An arginine stands out on the face this binder must cover: a long, positively charged side chain on a helix otherwise lined with tyrosine and isoleucine. The target is a kinase from Alphaproteobacteria, possibly one domain of the full protein.

Target sequence: MLIILGGLPGSGKSTIAQALARRIGACYLRADTIEQAITSSAQADGHDVGPAGYIALYRLAADNLRLGQTVIADSVNPIEITRAAFRNVAFETDCKFIEVEVFCSDITTHRHRAGTRSPGIEGRANPTWVQIQERKYEPWSPDLRLDTFLLSVDESVAQVVKLL

Starting binder, a minibinder of 82 residues: QSYIDKEGEERPIPKIDELEEAGNMVTEALRSGALESQIDAVVERIRRHFRAKGLSPYAVDFLGRFARFFLEEYFFELRYRQ

This is the structural model for those sequences.
Amino acid sequence: MLIILGGLPGSGKSTIAQALARRIGACYLRADTIEQAITSSAQADGHDVGPAGYIALYRLAADNLRLGQTVIADSVNPIEITRAAFRNVAFETDCKFIEVEVFCSDITTHRHRAGTRSPGIEGRANPTWVQIQERKYEPWSPDLRLDTFLLSVDESVAQVVKLL
Amino acid sequence: QSYIDKEGEERPIPKIDELEEAGNMVTEALRSGALESQIDAVVERIRRHFRAKGLSPYAVDFLGRFARFFLEEYFFELRYRQ
């Protein structure tokens, strides 16, 4: 099964994704980890490698799904096209999928979390609150929406487990 | 492989290999100094490439929108690095 996550930076998405991975023994794949590794490469020339990060994530997800693993794909997933590409990974591997959006309904809490995050990419700052607010993020109709203002990490994981 | 689009039509979905190829064209355009004002031209070059390979109009459009997203994200992030 493929668990397709989405949500803006600072929403609590990665915290829930990691807790879920521990709970169910899933293969956890994080776009930011892949992008950080590529950007930190001595061969990087300072250009954005964002397409490569998503492509590596799609291929690694497919590999692990073919091995019978449940995979958690942790990325922002801001537009329908990136979301559809993840659904295609599930189709190519003959696997079920669920889509889970993580958000924080309280703007003050979301802003605070975004401002207190550990840096995600070495040599680059975390996105600013203005960047998060201005980032392209299309409306989504996922199988599950998790409001981290209302739900604890454990409650959020329990809701995902109910859909598995 | 296919999915049902927003109009309810069953569409072939680009393979991971085709997504990778589109992503490589984006990276190459940026490394070659493509400007934000040139995004439409880069996307159309990518569309022509896949059209010439015989992909369906739907797959060509999908790959064009995929490429556009990463081009737009690059210039969005570039504005906030200053």

That arginine is the target's R59. Beside it are the target's I55 and Y58. On one side lies an edge formed by the target's N88, F91 and E92; on the other, a loop with H47, D48 and P51. Farther off sit the target's I79 and I81, then V130, Q131, E134 and R135. The binder answers with two helices, its first and third, plus the loop before helix 1. The binder's D17 and E20 pair with the arginine, and its F66 sits over Y58. Each variant below is built on the incumbent, the best design so far. Structures and outcomes alike are computed, not measured.

Assessed with F62L, F69M and E77K together, the binder is predicted to underperform the incumbent, which stays. All three sites are on helix 3. L62 keeps the target's I81 but loses A84, M69 loses T82, and K77 gives up the salt bridge E77 makes with the target's R135. Placing a positive lysine near that arginine probably doesn't help, though the three effects can't be separated.

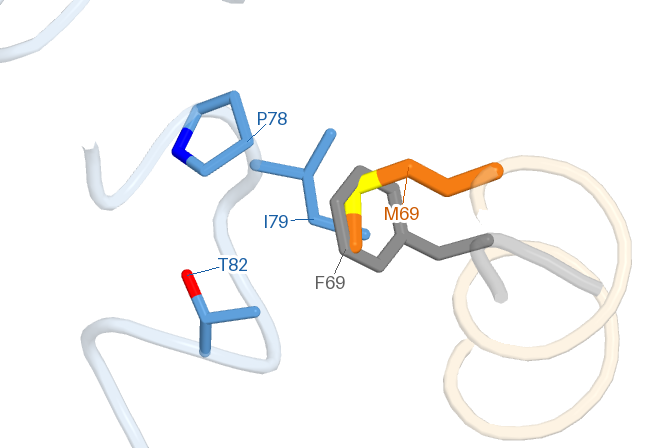
Close-up of F69M, with the old side chain in gray, the new one in orange, and the target's P78, I79 and T82 in blue. In every panel, a dashed line is a polar contact in that particular model; some don't hold up in repeat predictions, and the text doesn't count them.

Introducing R65Y and Y80L into the binder is predicted to decrease its affinity for the target, so neither is kept. Both sit on helix 3. Y65 looks like a gain: it covers the target's I79 and I81 and hydrogen-bonds to K136 and E138. L80 keeps Q131 but loses V130 and the hydrogen bond to E134. The contacts don't clearly explain the result.

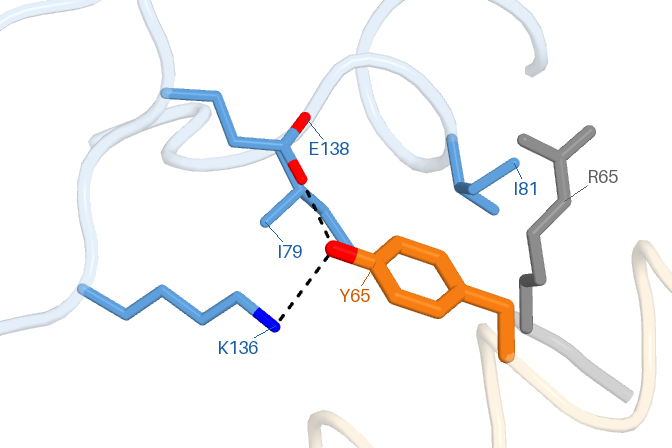
Close-up of R65Y, with the target's I79, I81, K136 and E138 drawn.

Engineered into the incumbent, the L30F and E72A substitutions are predicted to preserve binding, and the incumbent stays. Residue 30, on helix 1, only grazes the target's H47 as leucine or as phenylalanine. On helix 3, A72 can't form the salt bridge that E72 makes with the target's K136. That bridge may contribute little.

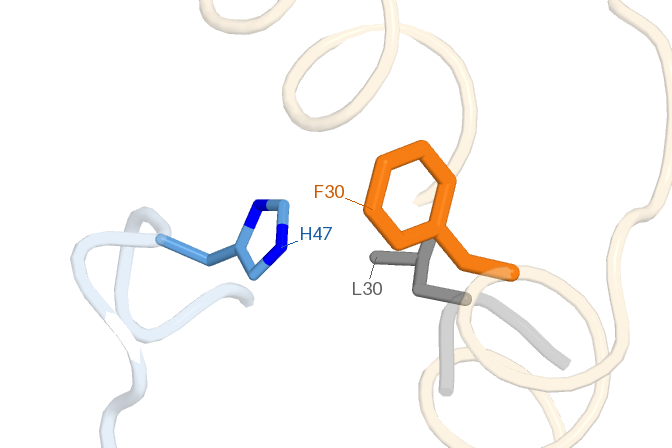
Close-up of L30F, with the target's H47 drawn.

F76Q and Y80Q in the binder make a variant likely on par with the incumbent, which is retained. These residues lie near the end of helix 3. F76 rests against the target's Q131, E134 and R135, while Q76 only brushes E134. Q80 keeps Q131 but loses V130 and the hydrogen bond to E134. Fewer contacts would suggest a loss, so the contacts don't explain this neutral result.

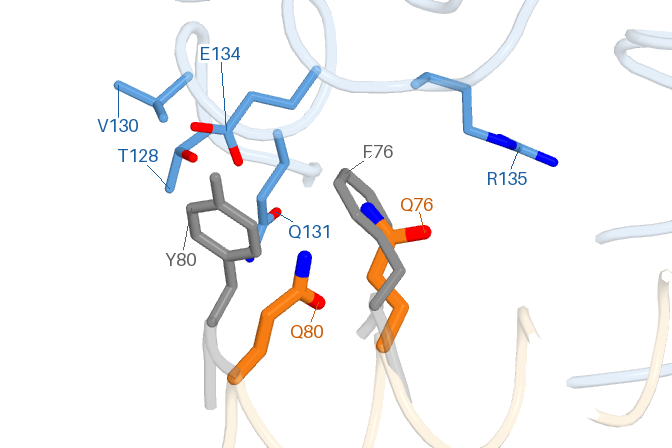
Close-up of Y80Q and F76Q, with the target's T128, V130, Q131, E134 and R135 drawn.

In silico, the affinity of the D17E, F66E and Y74E variant declines relative to the incumbent, which stays. On helix 1, E17 loses D17's salt bridge with the target's R59. On helix 3, E66 hydrogen-bonds to the target's Y58 but no longer covers I55, and E74 puts a negative charge near the target's D48. A likely reason is that acidic side chains suit neither the greasy patch under residue 66 nor the acidic spot near residue 74.

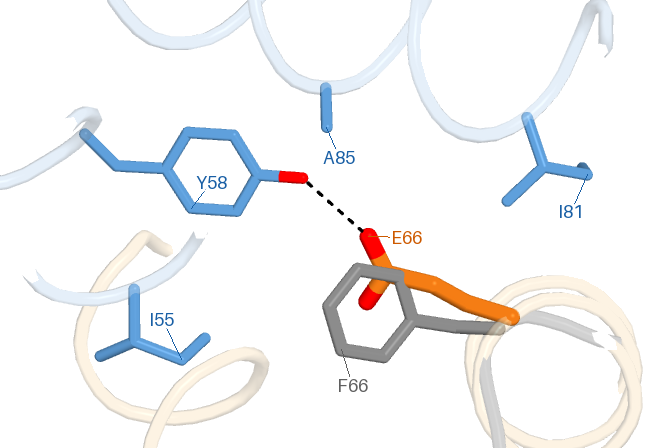
Close-up of F66E, with the target's I55, Y58, I81 and A85 drawn.

The sequence containing I16Y and Y74Q is predicted to bind the target more loosely, and the incumbent stays. On helix 1, Y16 gains V89 and a hydrogen bond to E92 on the target but gives up Y58. On helix 3, Q74 loses Y74's contacts with the target's H47, including a hydrogen bond. Gains and losses are mixed, and the contacts don't settle which matters.

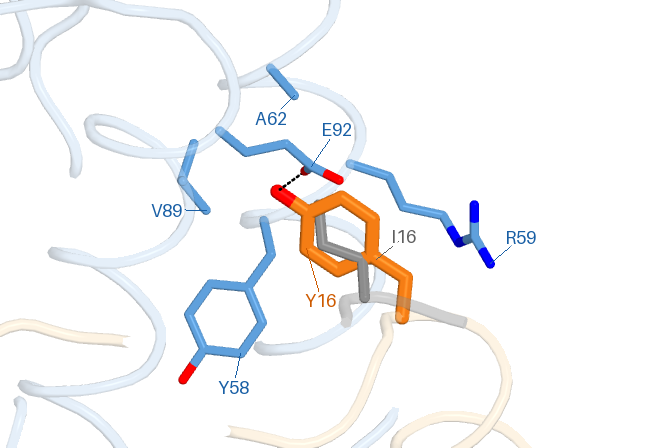
Close-up of I16Y, with the target's Y58, R59, A62, V89 and E92 drawn.

Assessed with I13T and F66Y, the binder is predicted to outperform the incumbent; both substitutions carry forward in a new incumbent. T13, in the loop before helix 1, still rests on the target's N88. Y66, on helix 3, hydrogen-bonds to the target's Y58 and reaches A85, though it leaves I55 and I81. Tyrosine perhaps suits this spot because it keeps an aromatic ring and adds a polar group, but I13T came with it and may share the credit.

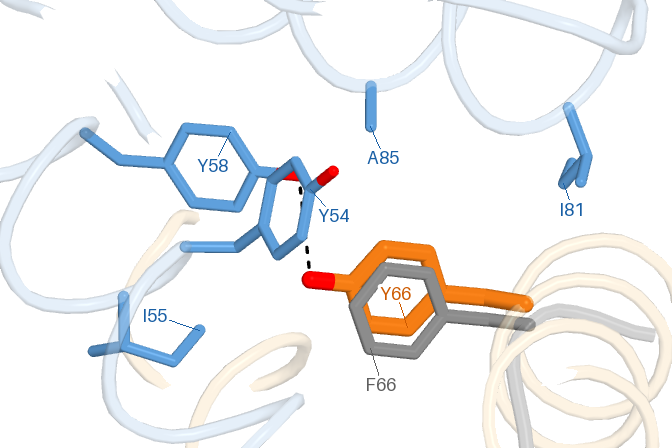
Close-up of F66Y, with the target's Y54, I55, Y58, I81 and A85 drawn.

Introducing K15E and F76Y into the binder is predicted to decrease its affinity for the target, and the incumbent stays. Residue 15 is in the loop before helix 1, close to the target's E92, so glutamate sets two negative charges near each other, a plausible cost. On helix 3, Y76 only grazes Q131 and E134 and loses R135.

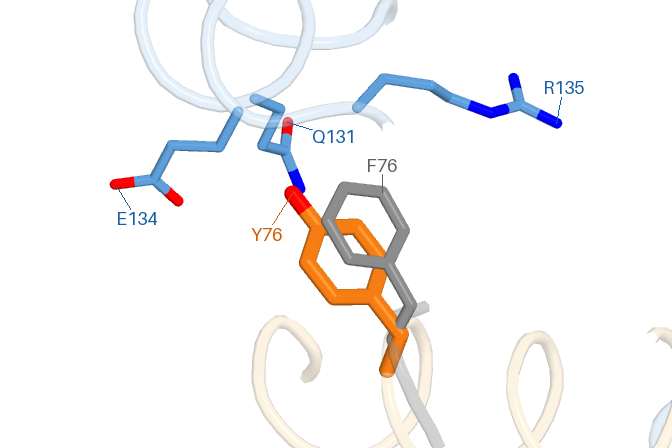
Close-up of F76Y, with the target's Q131, E134 and R135 drawn.

Engineered into the incumbent, the G23H and F76Y substitutions are predicted to loosen binding greatly, and neither is kept. G23 is on helix 1 and just meets the target's P51; H23 instead reaches A52 and I55. Y76 now hydrogen-bonds to the target's E134 but loses the other contacts of F76. Meanwhile the binder's Y66 loses its hydrogen bond to Y58. Perhaps a bulky side chain is hard to fit where glycine has none.

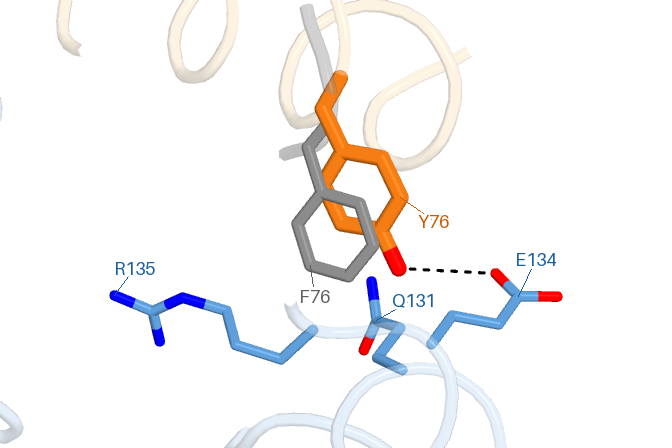
Close-up of F76Y, with the target's Q131, E134 and R135 drawn.

K15F, L19Y and Q82H in the binder make a variant likely much poorer than the incumbent, which stays. F15 touches the target's E92 but lacks lysine's positive charge. On helix 1, Y19 keeps Y58 and adds A85 and a hydrogen bond to N88. Residue 82, at the tail, meets nothing on the target in either form. Most direct contacts are gained, so they don't explain so large a drop.

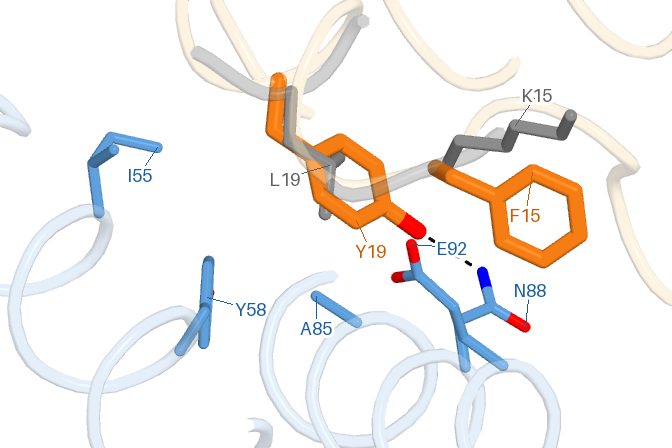
Close-up of L19Y and K15F, with the target's I55, Y58, A85, N88 and E92 drawn.

In silico, the affinity of the Y3W, F76I and Y80L variant declines relative to the incumbent, which is retained. W3, on the binder's first strand, still covers the target's F91, as Y3 does. On helix 3, I76 loses all of F76's contacts, and L80 loses the hydrogen bond to E134. Since F76Q with Y80Q cost little earlier, these losses alone are not a safe explanation.

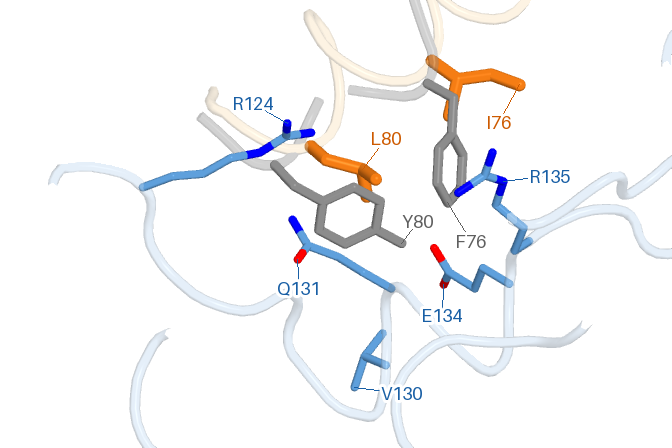
Close-up of Y80L and F76I, with the target's R124, V130, Q131, E134 and R135 drawn.

The sequence containing I16V, D17L and E20M is predicted to bind the target far more loosely, and the incumbent stays. All three sites are on helix 1. V16 loses R59 and V89, while L17 and M20 each give up a salt bridge with R59. The likeliest reason is that the target's arginine is left without either acidic partner.

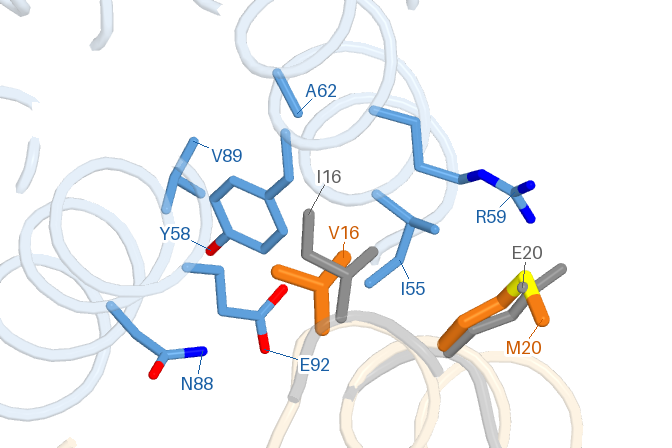
Close-up of I16V and E20M, with the target's I55, Y58, R59, A62, N88, V89 and E92 drawn.

Assessed with T13V, P14I and Y80F, the binder is predicted to outperform the incumbent, and all three carry forward in a new incumbent. In the loop, V13 turns from the target's N88 to F91 and E92, and I14 adds side-chain contact with N88 while its backbone keeps the hydrogen bond there. On helix 3, F80 loses the hydrogen bond to E134 but covers V130, Q131 and E134. Added nonpolar contact may be the benefit, shared in unknown proportions.

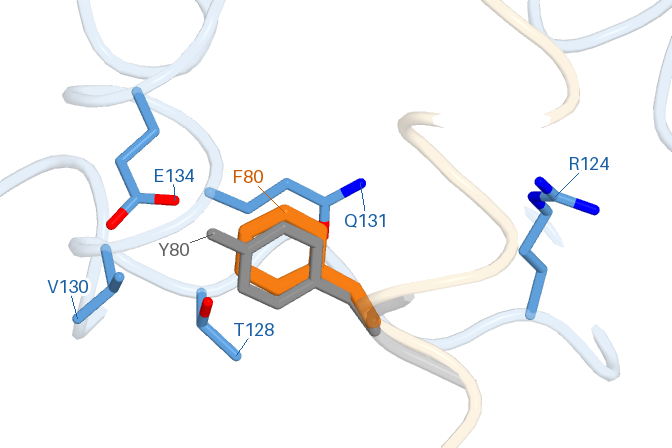
Close-up of Y80F, with the target's R124, T128, V130, Q131 and E134 drawn.

Introducing V13I and F70H into the binder is predicted to leave its affinity for the target unchanged, so the incumbent stays. I13 meets the same F91 and E92 as V13. On helix 3, H70 keeps the target's P51 and Y54 and loses only G50. The similar contacts fit the neutral result.

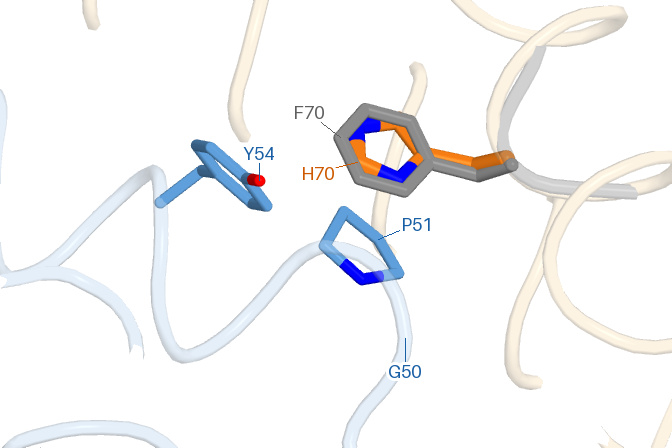
Close-up of F70H, with the target's G50, P51 and Y54 drawn.

Engineered into the incumbent, the F70R and Y74W substitutions are predicted to preserve binding; neither is carried forward. R70 keeps P51 and Y54 and adds a hydrogen bond to the target's Y58. W74 loses the contact Y74 makes with the target's D48. One change may offset the other.

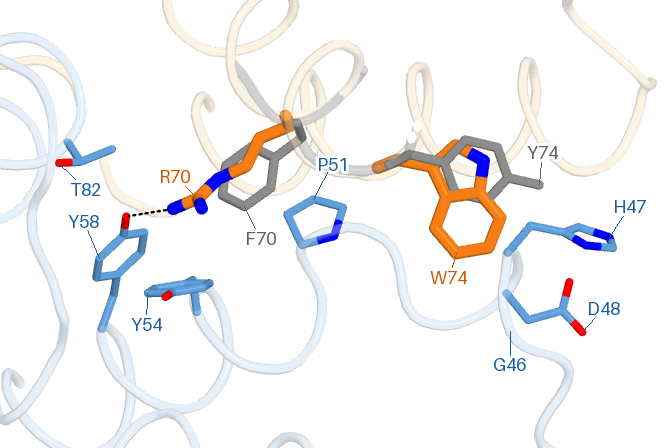
Close-up of F70R and Y74W, with the target's G46, H47, D48, P51, Y54, Y58 and T82 drawn.

F69Y and F80L in the binder make a variant likely on par with the incumbent, which stays. On helix 3, Y69 holds the same P78, I79 and T82 as F69. L80 keeps Q131 but loses V130 and E134, perhaps a minor loss at this edge.

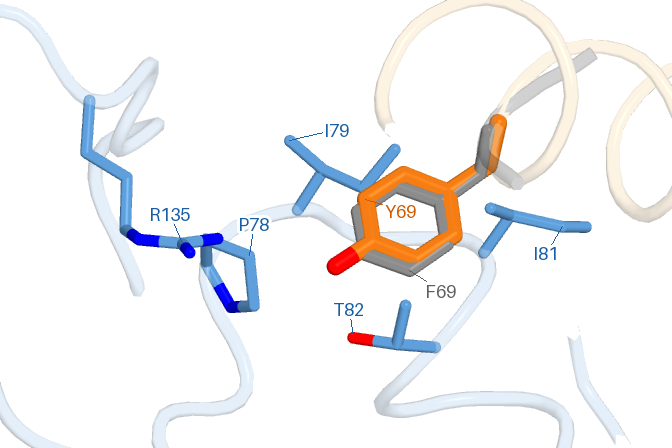
Close-up of F69Y, with the target's P78, I79, I81, T82 and R135 drawn.

In silico, the affinity of the Y3A, K15R and G23P variant declines greatly relative to the incumbent, which stays. A3 still touches the target's F91 with a much smaller side chain, and R15 only skims E92. P23 gains P51 and I55, yet proline tends to disrupt a helix, which may explain part of the drop.

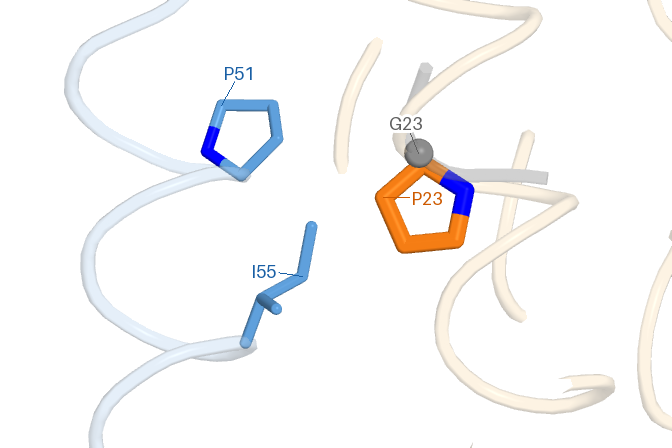
Close-up of G23P, with the target's P51 and I55 drawn.

The sequence containing I14N, E20I and R31Q is predicted to bind the target far more loosely, and the incumbent stays. N14 loses the backbone hydrogen bond to N88, I20 trades its salt bridge with R59 for nonpolar contact, and Q31, on helix 1, leaves H47. Losing a negative charge opposite the arginine is a plausible contributor.

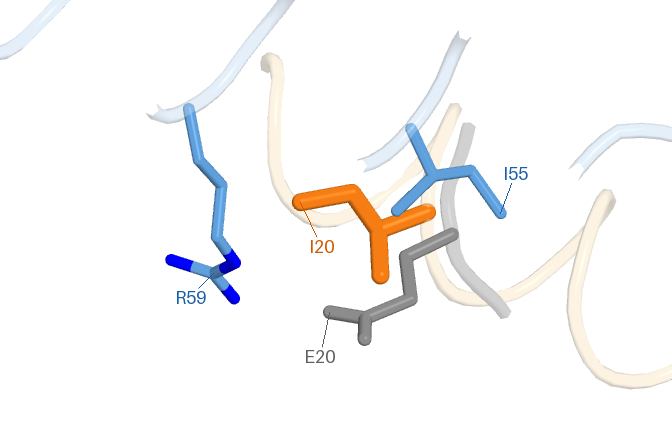
Close-up of E20I, with the target's I55 and R59 drawn.

The best design overall is therefore the incumbent set by T13V, P14I and Y80F. It differs from the start by I13V, P14I, F66Y and Y80F, and is predicted to be far better.

Final binder: QSYIDKEGEERPVIKIDELEEAGNMVTEALRSGALESQIDAVVERIRRHFRAKGLSPYAVDFLGRYARFFLEEYFFELRFRQ

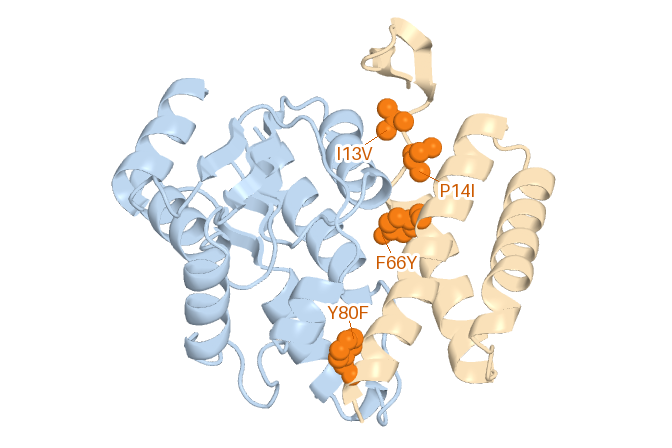
The whole final complex, with the target in pale blue, the binder in pale orange, and the side chains that differ from the start as orange spheres.

What does this target want from a binder? The predictions favor acids at binder positions 17 and 20, facing the target's R59: every replacement there falls in a losing variant, even D17E, though always beside other edits. At position 66, over the target's Y58, they favor an aromatic ring, with tyrosine in a winning pair and glutamate in a losing set.

Along the edge formed by N88, F91 and E92, valine or isoleucine serves at position 13, and isoleucine does well at 14, where asparagine appears in a large loss. Lysine is the safest choice at 15, since glutamate, phenylalanine and arginine all appear in losing sets. Isoleucine is likewise the safer choice at 16. On helix 1, keep G23: histidine and proline both accompany large losses.

Other places are more forgiving. Position 70 accepts histidine or arginine, and 69 accepts tyrosine. Position 80 takes phenylalanine well, while glutamine and leucine each appear in a neutral pair, though leucine also appears in losing sets. Position 76 is less clear: glutamine is neutral in its one pairing, but tyrosine and isoleucine appear only in losses.

Avoid adding acids near the target's D48 or E92, and don't judge a substitution by new contacts alone, since several losing variants gain them.